Comparing antibody variants against LysW

LysW is a small bacterial carrier protein used in lysine biosynthesis. The site considered here combines a patch of beta strands, rich in valine and glutamate, with the protein's N-terminal segment and its acidic C-terminal tail.

The target sequence: MQVQNPNPMTQSVPSEQCPLCAQPVPGGNRIVGEVLSCDGCSAELEVVGINPLRLEEAPEVEEDWGE

The starting antibody Fv: VH: EVQLVQSGAEVKKPGSSVKVSCKASGGSQKLPFASWVRQAPGQGLEWMGVINAFIDTADYAQKFQGRVTITADESTSTAYMELSSLRSEDTAVYYCARLQKYGDIYYIIYWGQGTLVTVSS VL: NFMLTQPHSVSESPGKTVTISCTRSSGSFDSDNVQWYQQRPGSAPTTVIYRDNKRASGVPDRFSGSIDSSSNSASLTISGLKTEDEADYYCQSYDVSRTPMVFGGGTKLTVL

A model of the two together, with the target as the first chain:
Amino acid sequence: MQVQNPNPMTQSVPSEQCPLCAQPVPGGNRIVGEVLSCDGCSAELEVVGINPLRLEEAPEVEEDWGE
Amino acid sequence: EVQLVQSGAEVKKPGSSVKVSCKASGGSQKLPFASWVRQAPGQGLEWMGVINAFIDTADYAQKFQGRVTITADESTSTAYMELSSLRSEDTAVYYCARLQKYGDIYYIIYWGQGTLVTVSS
Amino acid sequence: NFMLTQPHSVSESPGKTVTISCTRSSGSFDSDNVQWYQQRPGSAPTTVIYRDNKRASGVPDRFSGSIDSSSNSASLTISGLKTEDEADYYCQSYDVSRTPMVFGGGTKLTVL
Repeated sequence: MQVQNPNPMTQSVPSEQCPLCAQPVPGGNRIVGEVLSCDGCSAELEVVGINPLRLEEAPEVEEDWGE
Repeated sequence: EVQLVQSGAEVKKPGSSVKVSCKASGGSQKLPFASWVRQAPGQGLEWMGVINAFIDTADYAQKFQGRVTITADESTSTAYMELSSLRSEDTAVYYCARLQKYGDIYYIIYWGQGTLVTVSS
Repeated sequence: NFMLTQPHSVSESPGKTVTISCTRSSGSFDSDNVQWYQQRPGSAPTTVIYRDNKRASGVPDRFSGSIDSSSNSASLTISGLKTEDEADYYCQSYDVSRTPMVFGGGTKLTVL
């Protein structure tokens, strides 16, 4: 799918700190909506912005399942 | 809590077009990747396409290429699916879904409630 | 391109275990690329299993997913079957390089 290919708007970005444990999370070619695992605490982190790289805890799959 | 809220049911005539909206609301209000999946009465799920809302780039299932247009408005966390040249076979429930990307893998994390589109004379 | 084949229906008694298969017609599953959805009549689908074997939030641990490379199939297993598990179940996958998302034909689970 073309949506998987890097594009000009996903430019290489510097590393950023995990919001939970402060371990550096590698930068590089990131896209908004991508989930990364933190090497320090194993948290799944969602890229919510680039330039600068902004990370938040990834949303749960089927948050409030059964609602 | 995140919800995907779709526009209401529609009744359309053959040859016309329909545009269904899908808005992320509640919690994070994010819709970075949206997919559209339809289900004809008594049938299974059929993938139509996906959009990366940040780069405004869509990819479509071959069956729908040329008839479907998927767009997004990142600022309102809303995706749209427009299907043209409607036929009775297009009668279905149309679902939007939010995707998450892990490595090269995309998977659905939330489904919209569905929009019934009925195509009849 | 490939197809995912599921049995049309399966049934089992409350308290028992059922397994729903999902066989890929050609090529191998990519790692972490099988999802399972539950759909009750009149409702939208919901995600039960993602990335082969991870349960969605709030899904009971009696639901599990697995891959058998030798038969080129994925399985959804539901133990301690409850009447509330009666629904249609769909597997889904795709090739990470390019192909559109592929859904299995769906399996109607009846709990008798």

All structures and binding outcomes here are computed, not measured. Numbering is sequential along each chain, and antibody residues are labelled heavy or light. Each variant is built on the best design so far, the incumbent.

Heavy I109→A versus the starting design: predicted advantage to the variant. This CDR-H3 residue gives up contact with target P59 but still touches target V61 and keeps its backbone hydrogen bond to target E62. A smaller side chain may let the tail settle more comfortably. The swap is carried forward.

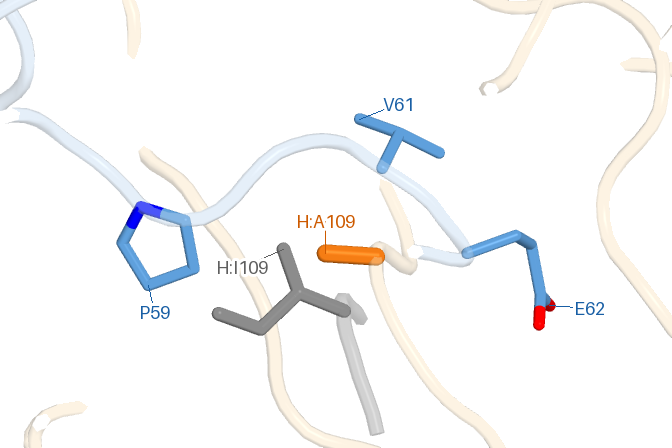
Heavy I109→A beside target P59, V61 and E62, with the old side chain gray, the new one orange and target residues blue. Throughout, dashed lines are the polar contacts of just the one model drawn; the text goes by what most predictions agree on, which may be fewer bonds.

With heavy F54→M, heavy K101→Y and light A56→F in place, the binder is predicted to fall far short of the incumbent. The original residues touch target V32, target I31 and the tail, respectively. The variant has no reliable modelled pose, and no single swap can be blamed.

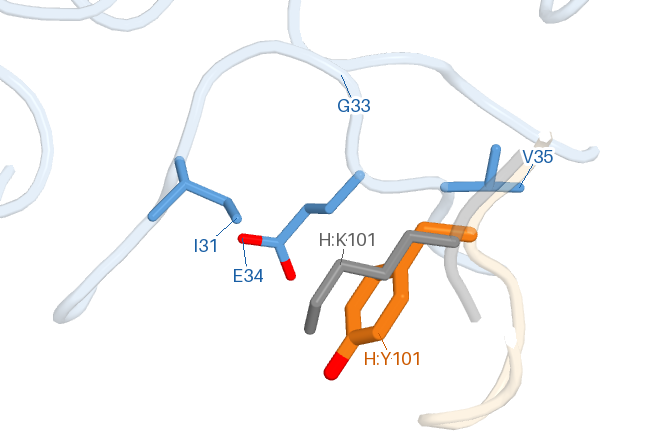
Heavy K101→Y, laid onto the earlier pose, near target I31, G33, E34 and V35.

Heavy I55→H makes predicted binding much weaker. The isoleucine, in CDR-H2, only grazes target V3 and Q4, and the histidine variant cannot be placed with confidence. Such light contact does not explain so large a loss.

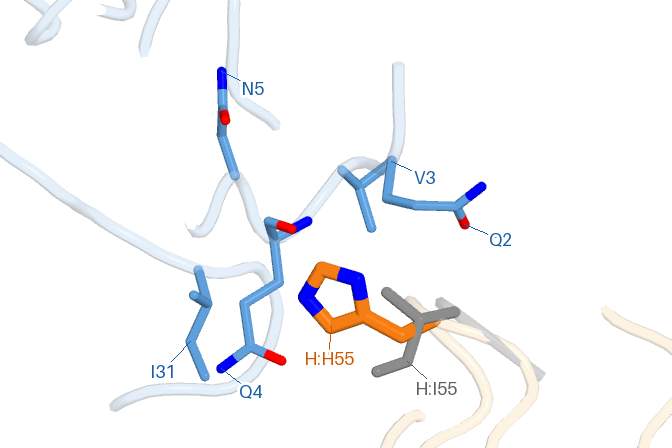
Heavy I55→H, laid onto the earlier pose, near target V3 and Q4.

Under heavy Y110→W, interaction with the target is expected to be favoured. The CDR-H3 tyrosine lies against target E62 and E63. Tryptophan keeps the first contact, hydrogen-bonds to the backbone of target E63 and reaches target P59. Its broader ring plausibly suits the proline's nonpolar surface. This becomes the incumbent.

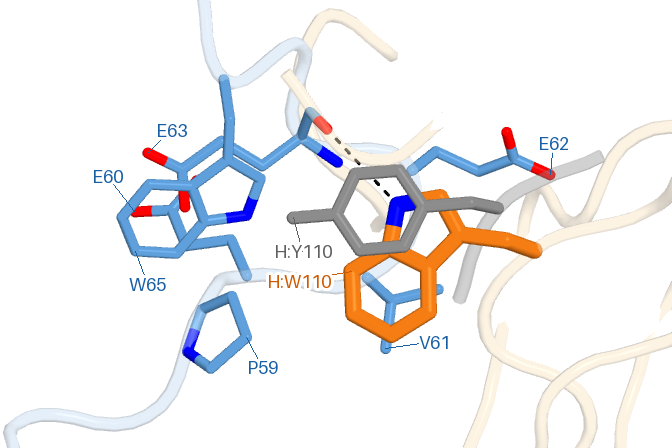
Heavy Y110→W beside target P59, E62 and E63.

For heavy A109→V, heavy W110→Y and light Y50→F, the computed call is worse. Heavy 109 loses target V61, and heavy 110 is left merely brushing target E62, while light 50 still meets target V61. Undoing the tryptophan probably contributes, though the effects are not separated.

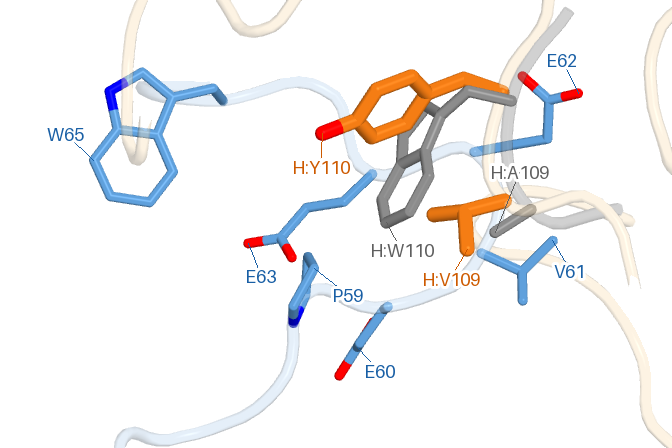
Heavy W110→Y and A109→V beside target P59, V61, E62 and E63.

Heavy T57→D versus the incumbent: roughly a predicted tie. The CDR-H2 threonine hardly reaches target V3, and aspartate makes no lasting contact, so little seems to be at stake. The incumbent stays.

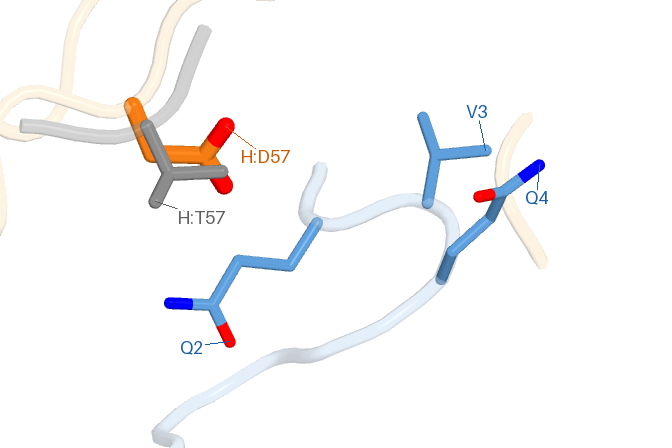
Heavy T57→D near target Q2, V3 and Q4.

With heavy P32→L, F33→I and T57→D in place, the binder is predicted to outbind the incumbent. In CDR-H1, leucine keeps proline's contacts with target V32 and G33 and extends to target E46 and V48. Heavy 33 trades target I31 for V32 while staying on target G33, and heavy D57 just skims target M9. The pose shifts, bringing heavy Q3 to the tail and heavy F54 to target G49 at the cost of some contacts with the target's N-terminus.

Since the aspartate alone ties, the gain probably comes from the CDR-H1 pair, whose aliphatic side chains suit this valine-rich surface. All three swaps are carried forward.

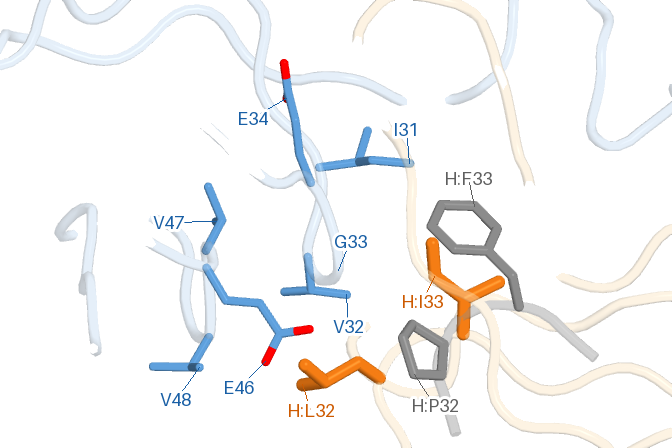
Heavy P32→L and F33→I beside target V32, G33, E46 and V48.

Heavy L99→F, Y106→L and A109→G together make predicted binding much weaker. In the incumbent's CDR-H3, heavy L99 has no steady target contact, heavy Y106 bonds to the backbone of target V3 and touches target I31, and heavy A109 meets target V61. No dependable pose emerges. Losing the tyrosine's hydroxyl or loosening the loop with glycine could each matter.

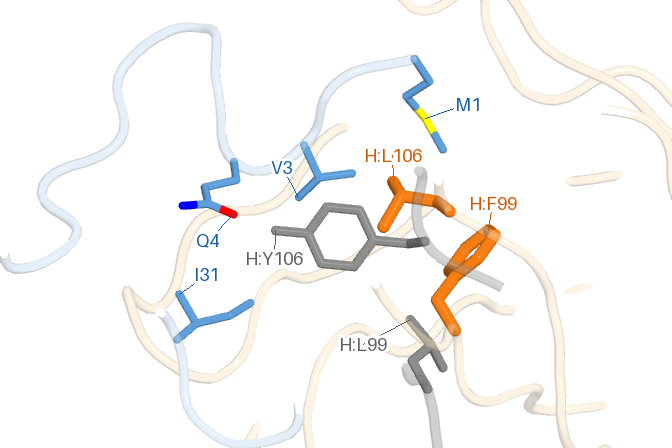
Heavy Y106→L and L99→F with target M1, V3, Q4 and I31.

Under heavy A58→Y, heavy R98→L and light D95→S, interaction is expected to be strongly disfavoured. Of the original residues, only heavy R98 in CDR-H3 steadily engages the target, through a salt bridge to its E46. Leucine cannot supply that charge, which makes it a suspect, but the variant's pose is uncertain and the other swaps may contribute.

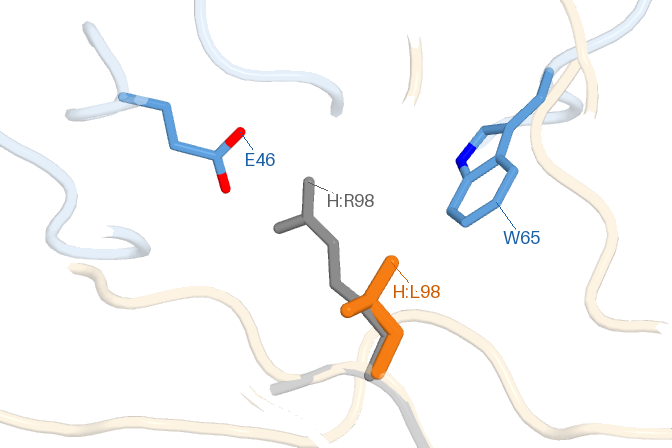
Heavy R98→L, laid onto the earlier pose, with target E46 and W65.

For heavy D57→I, R98→P and K101→Y, the computed call is far worse. Heavy D57 is peripheral, but the other swaps remove the partner of target E46 and replace a lysine whose backbone pairs with target G33 and V35. No trustworthy pose results. Shedding positive charge against an acidic target is a plausible cause, as is proline distorting CDR-H3.

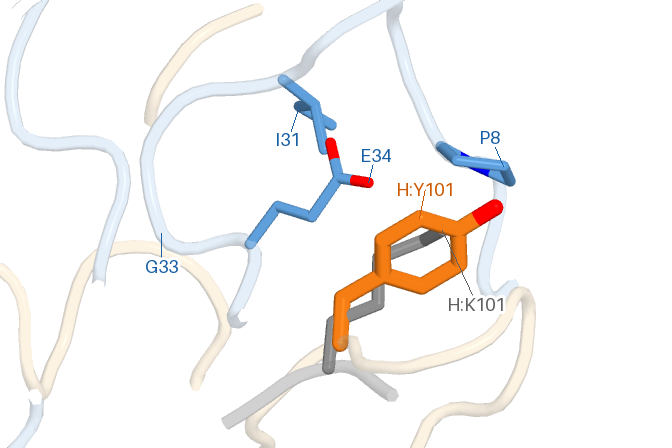
Heavy K101→Y near target P8, I31, G33 and E34.

Light T99→I versus the incumbent: about even in predicted binding. The CDR-L3 threonine only brushes target Q2 and Q4, and isoleucine finds no steady partner. The salt bridge from light R51 to target E44 also disappears, suggesting it is dispensable. The swap is not kept.

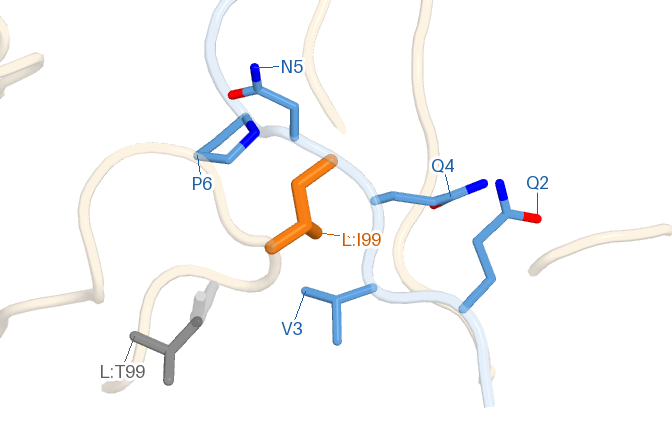
Light T99→I near target Q2, V3 and Q4.

With light Y50→V in place, the binder is predicted to underperform the incumbent by a wide margin. This framework tyrosine rests against target V61. The valine variant has no convincing pose, perhaps because its short side chain cannot support the tail as a ring does.

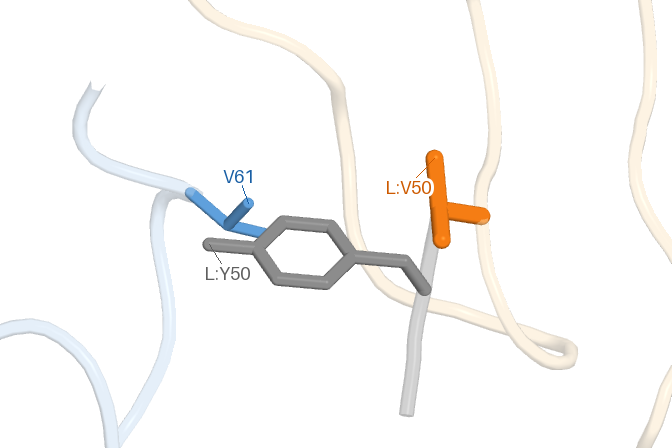
Light Y50→V beside target V61.

Heavy I33→Y makes predicted binding much weaker. Isoleucine sits against target V32 and G33, whereas the tyrosine variant cannot be reliably placed. Phenylalanine occupies this position in earlier designs, so a ring alone is unlikely to be the problem. The added hydroxyl, or tighter space in the shifted pose, may be.

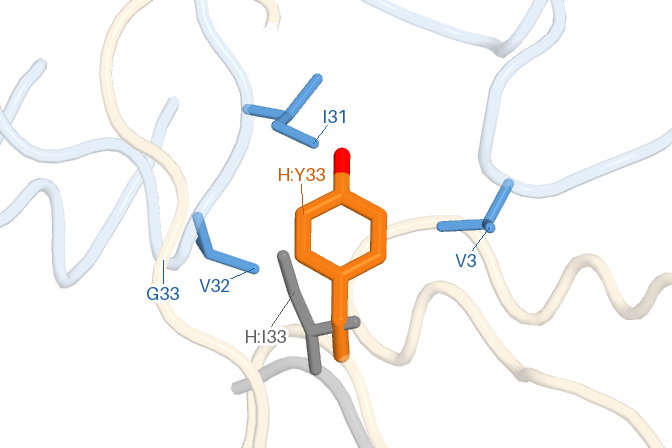
Heavy I33→Y, laid onto the earlier pose, near target I31, V32 and G33.

Under heavy F54→T, heavy Y102→D and light D95→L, interaction is expected to be strongly disfavoured. Heavy F54 in CDR-H2 covers target V32, G49 and I50, heavy Y102 grazes target V35, and light D95 has no stable contact. Without a firm pose for the variant, lost hydrophobic cover and a new negative charge near an acidic surface are only possible explanations.

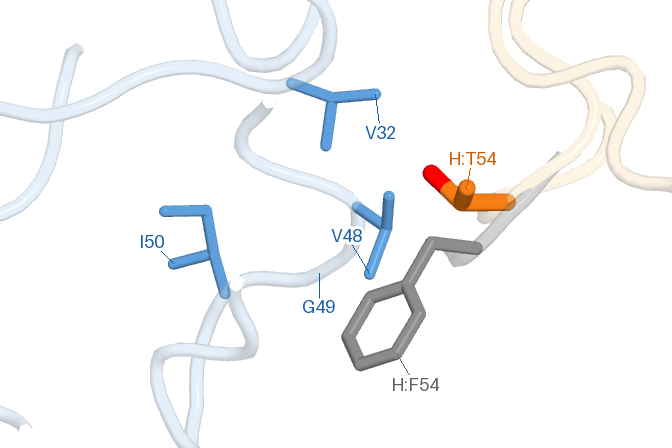
Heavy F54→T beside target V32, V48, G49 and I50.

For heavy Y106→L, heavy W110→Y and light D95→S, the computed call is far worse. Leucine touches target V3 but loses the hydrogen bond to it and the contact with target I31. Tyrosine at heavy 110 adds hydrogen bonds to the tail yet leaves target P59, and light 95 stays out of contact. The extra hydrogen bonds apparently do not offset the combined losses.

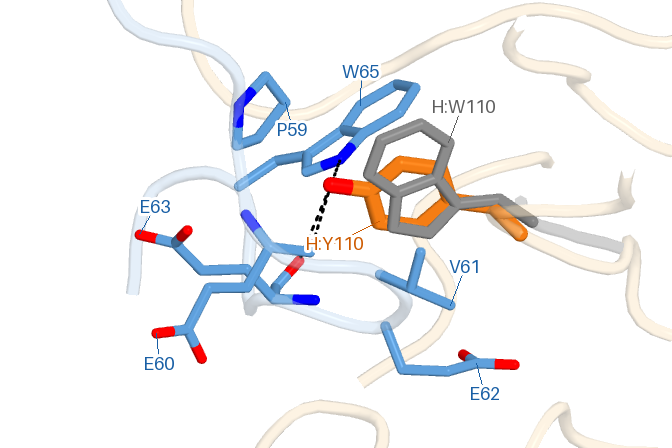
Heavy W110→Y beside target P59, E60, E62, E63 and W65.

Heavy Q29→Y versus the incumbent: predicted advantage to the incumbent. The CDR-H1 glutamine lies against target W65. Tyrosine keeps that contact, reaches target P59 and hydrogen-bonds to target E63, so the contacts do not account for the decline.

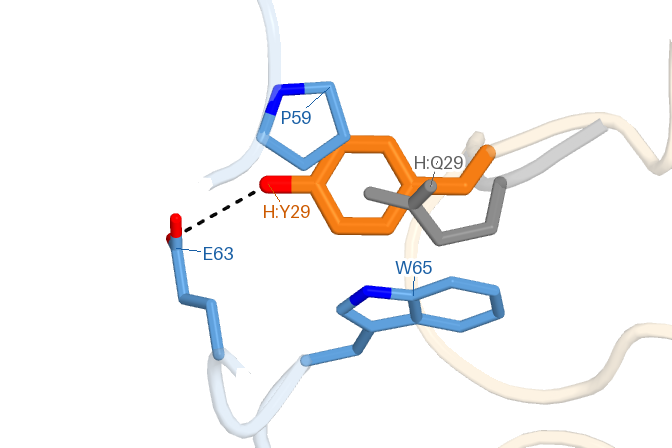
Heavy Q29→Y beside target P59, E63 and W65.

With heavy G26→H in place, the binder is predicted to roughly match the incumbent. Histidine turns a glancing CDR-H1 contact with target W65 into a fuller one. Elsewhere, contacts with target M1 appear, while heavy I33 leaves target G33 and the bridge to target E44 is lost. These changes may cancel, and the incumbent stays.

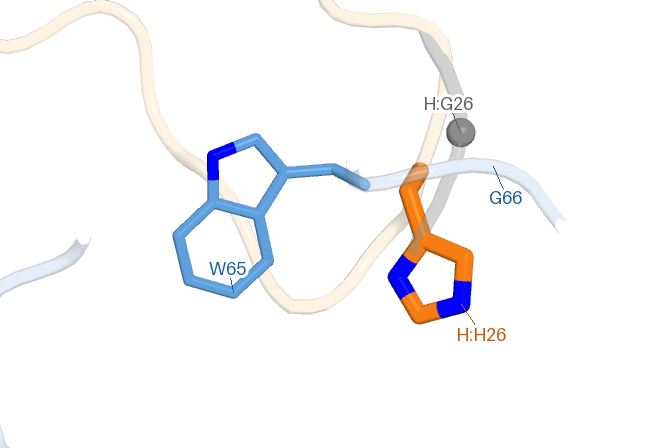
Heavy G26→H beside target W65 and G66.

Heavy K101→F makes predicted binding much weaker. Phenylalanine preserves the backbone bonds to target G33 and V35 and the contact with target I31, and also touches target E34. However, heavy I33 loses target G33 and heavy F54 loses target G49. A flexible, positive lysine probably suits this acidic neighbourhood better than a bulky ring, which also fits both variants carrying tyrosine here.

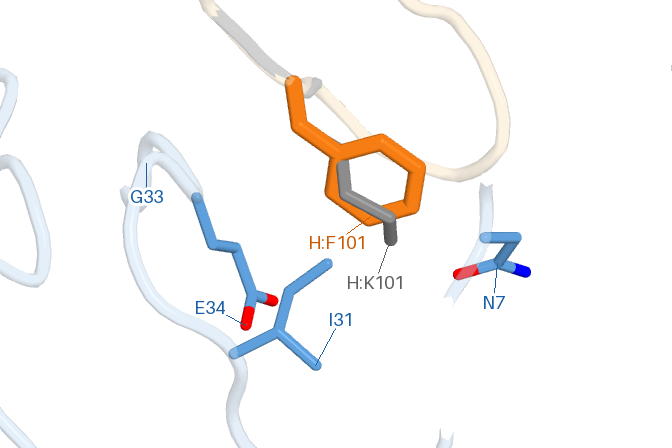
Heavy K101→F near target N7, I31, G33 and E34.

The best design overall carries heavy P32→L, F33→I, T57→D, I109→A and Y110→W. It is predicted to bind far better than the start, and its interface is modelled with confidence.

Its sequence: VH: EVQLVQSGAEVKKPGSSVKVSCKASGGSQKLLIASWVRQAPGQGLEWMGVINAFIDDADYAQKFQGRVTITADESTSTAYMELSSLRSEDTAVYYCARLQKYGDIYYIAWWGQGTLVTVSS VL: NFMLTQPHSVSESPGKTVTISCTRSSGSFDSDNVQWYQQRPGSAPTTVIYRDNKRASGVPDRFSGSIDSSSNSASLTISGLKTEDEADYYCQSYDVSRTPMVFGGGTKLTVL

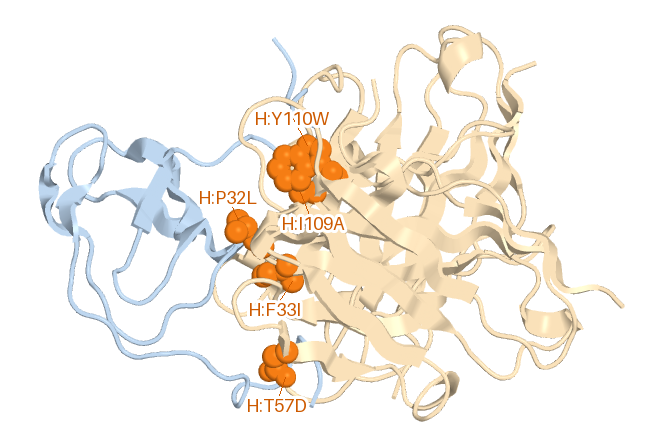
The whole final complex, with the target pale blue, the binder pale orange and side chains that differ from the start as orange spheres.

On the target's strands, the predictions favour hydrophobic cover: leucine and isoleucine as a pair at heavy 32 and 33, with phenylalanine retained at heavy 54. They also favour positive charge in CDR-H3, where heavy K101 pairs with the strand backbone and heavy R98 bridges to target E46. Heavy Y106 links to the target's N-terminal segment. The case for heavy F54, R98 and Y106 rests on contacts and combined swaps only.

Along the tail, the predictions favour a small alanine at heavy 109, a broad tryptophan at heavy 110 and an aromatic ring at light 50 against target V61. Heavy 26, heavy 57 and light 99 tolerate the swaps tried. The choices to avoid are an aromatic residue at heavy 101, tyrosine at heavy 29 or 33, histidine at heavy 55 and valine at light 50, even where the new side chain adds modelled contacts.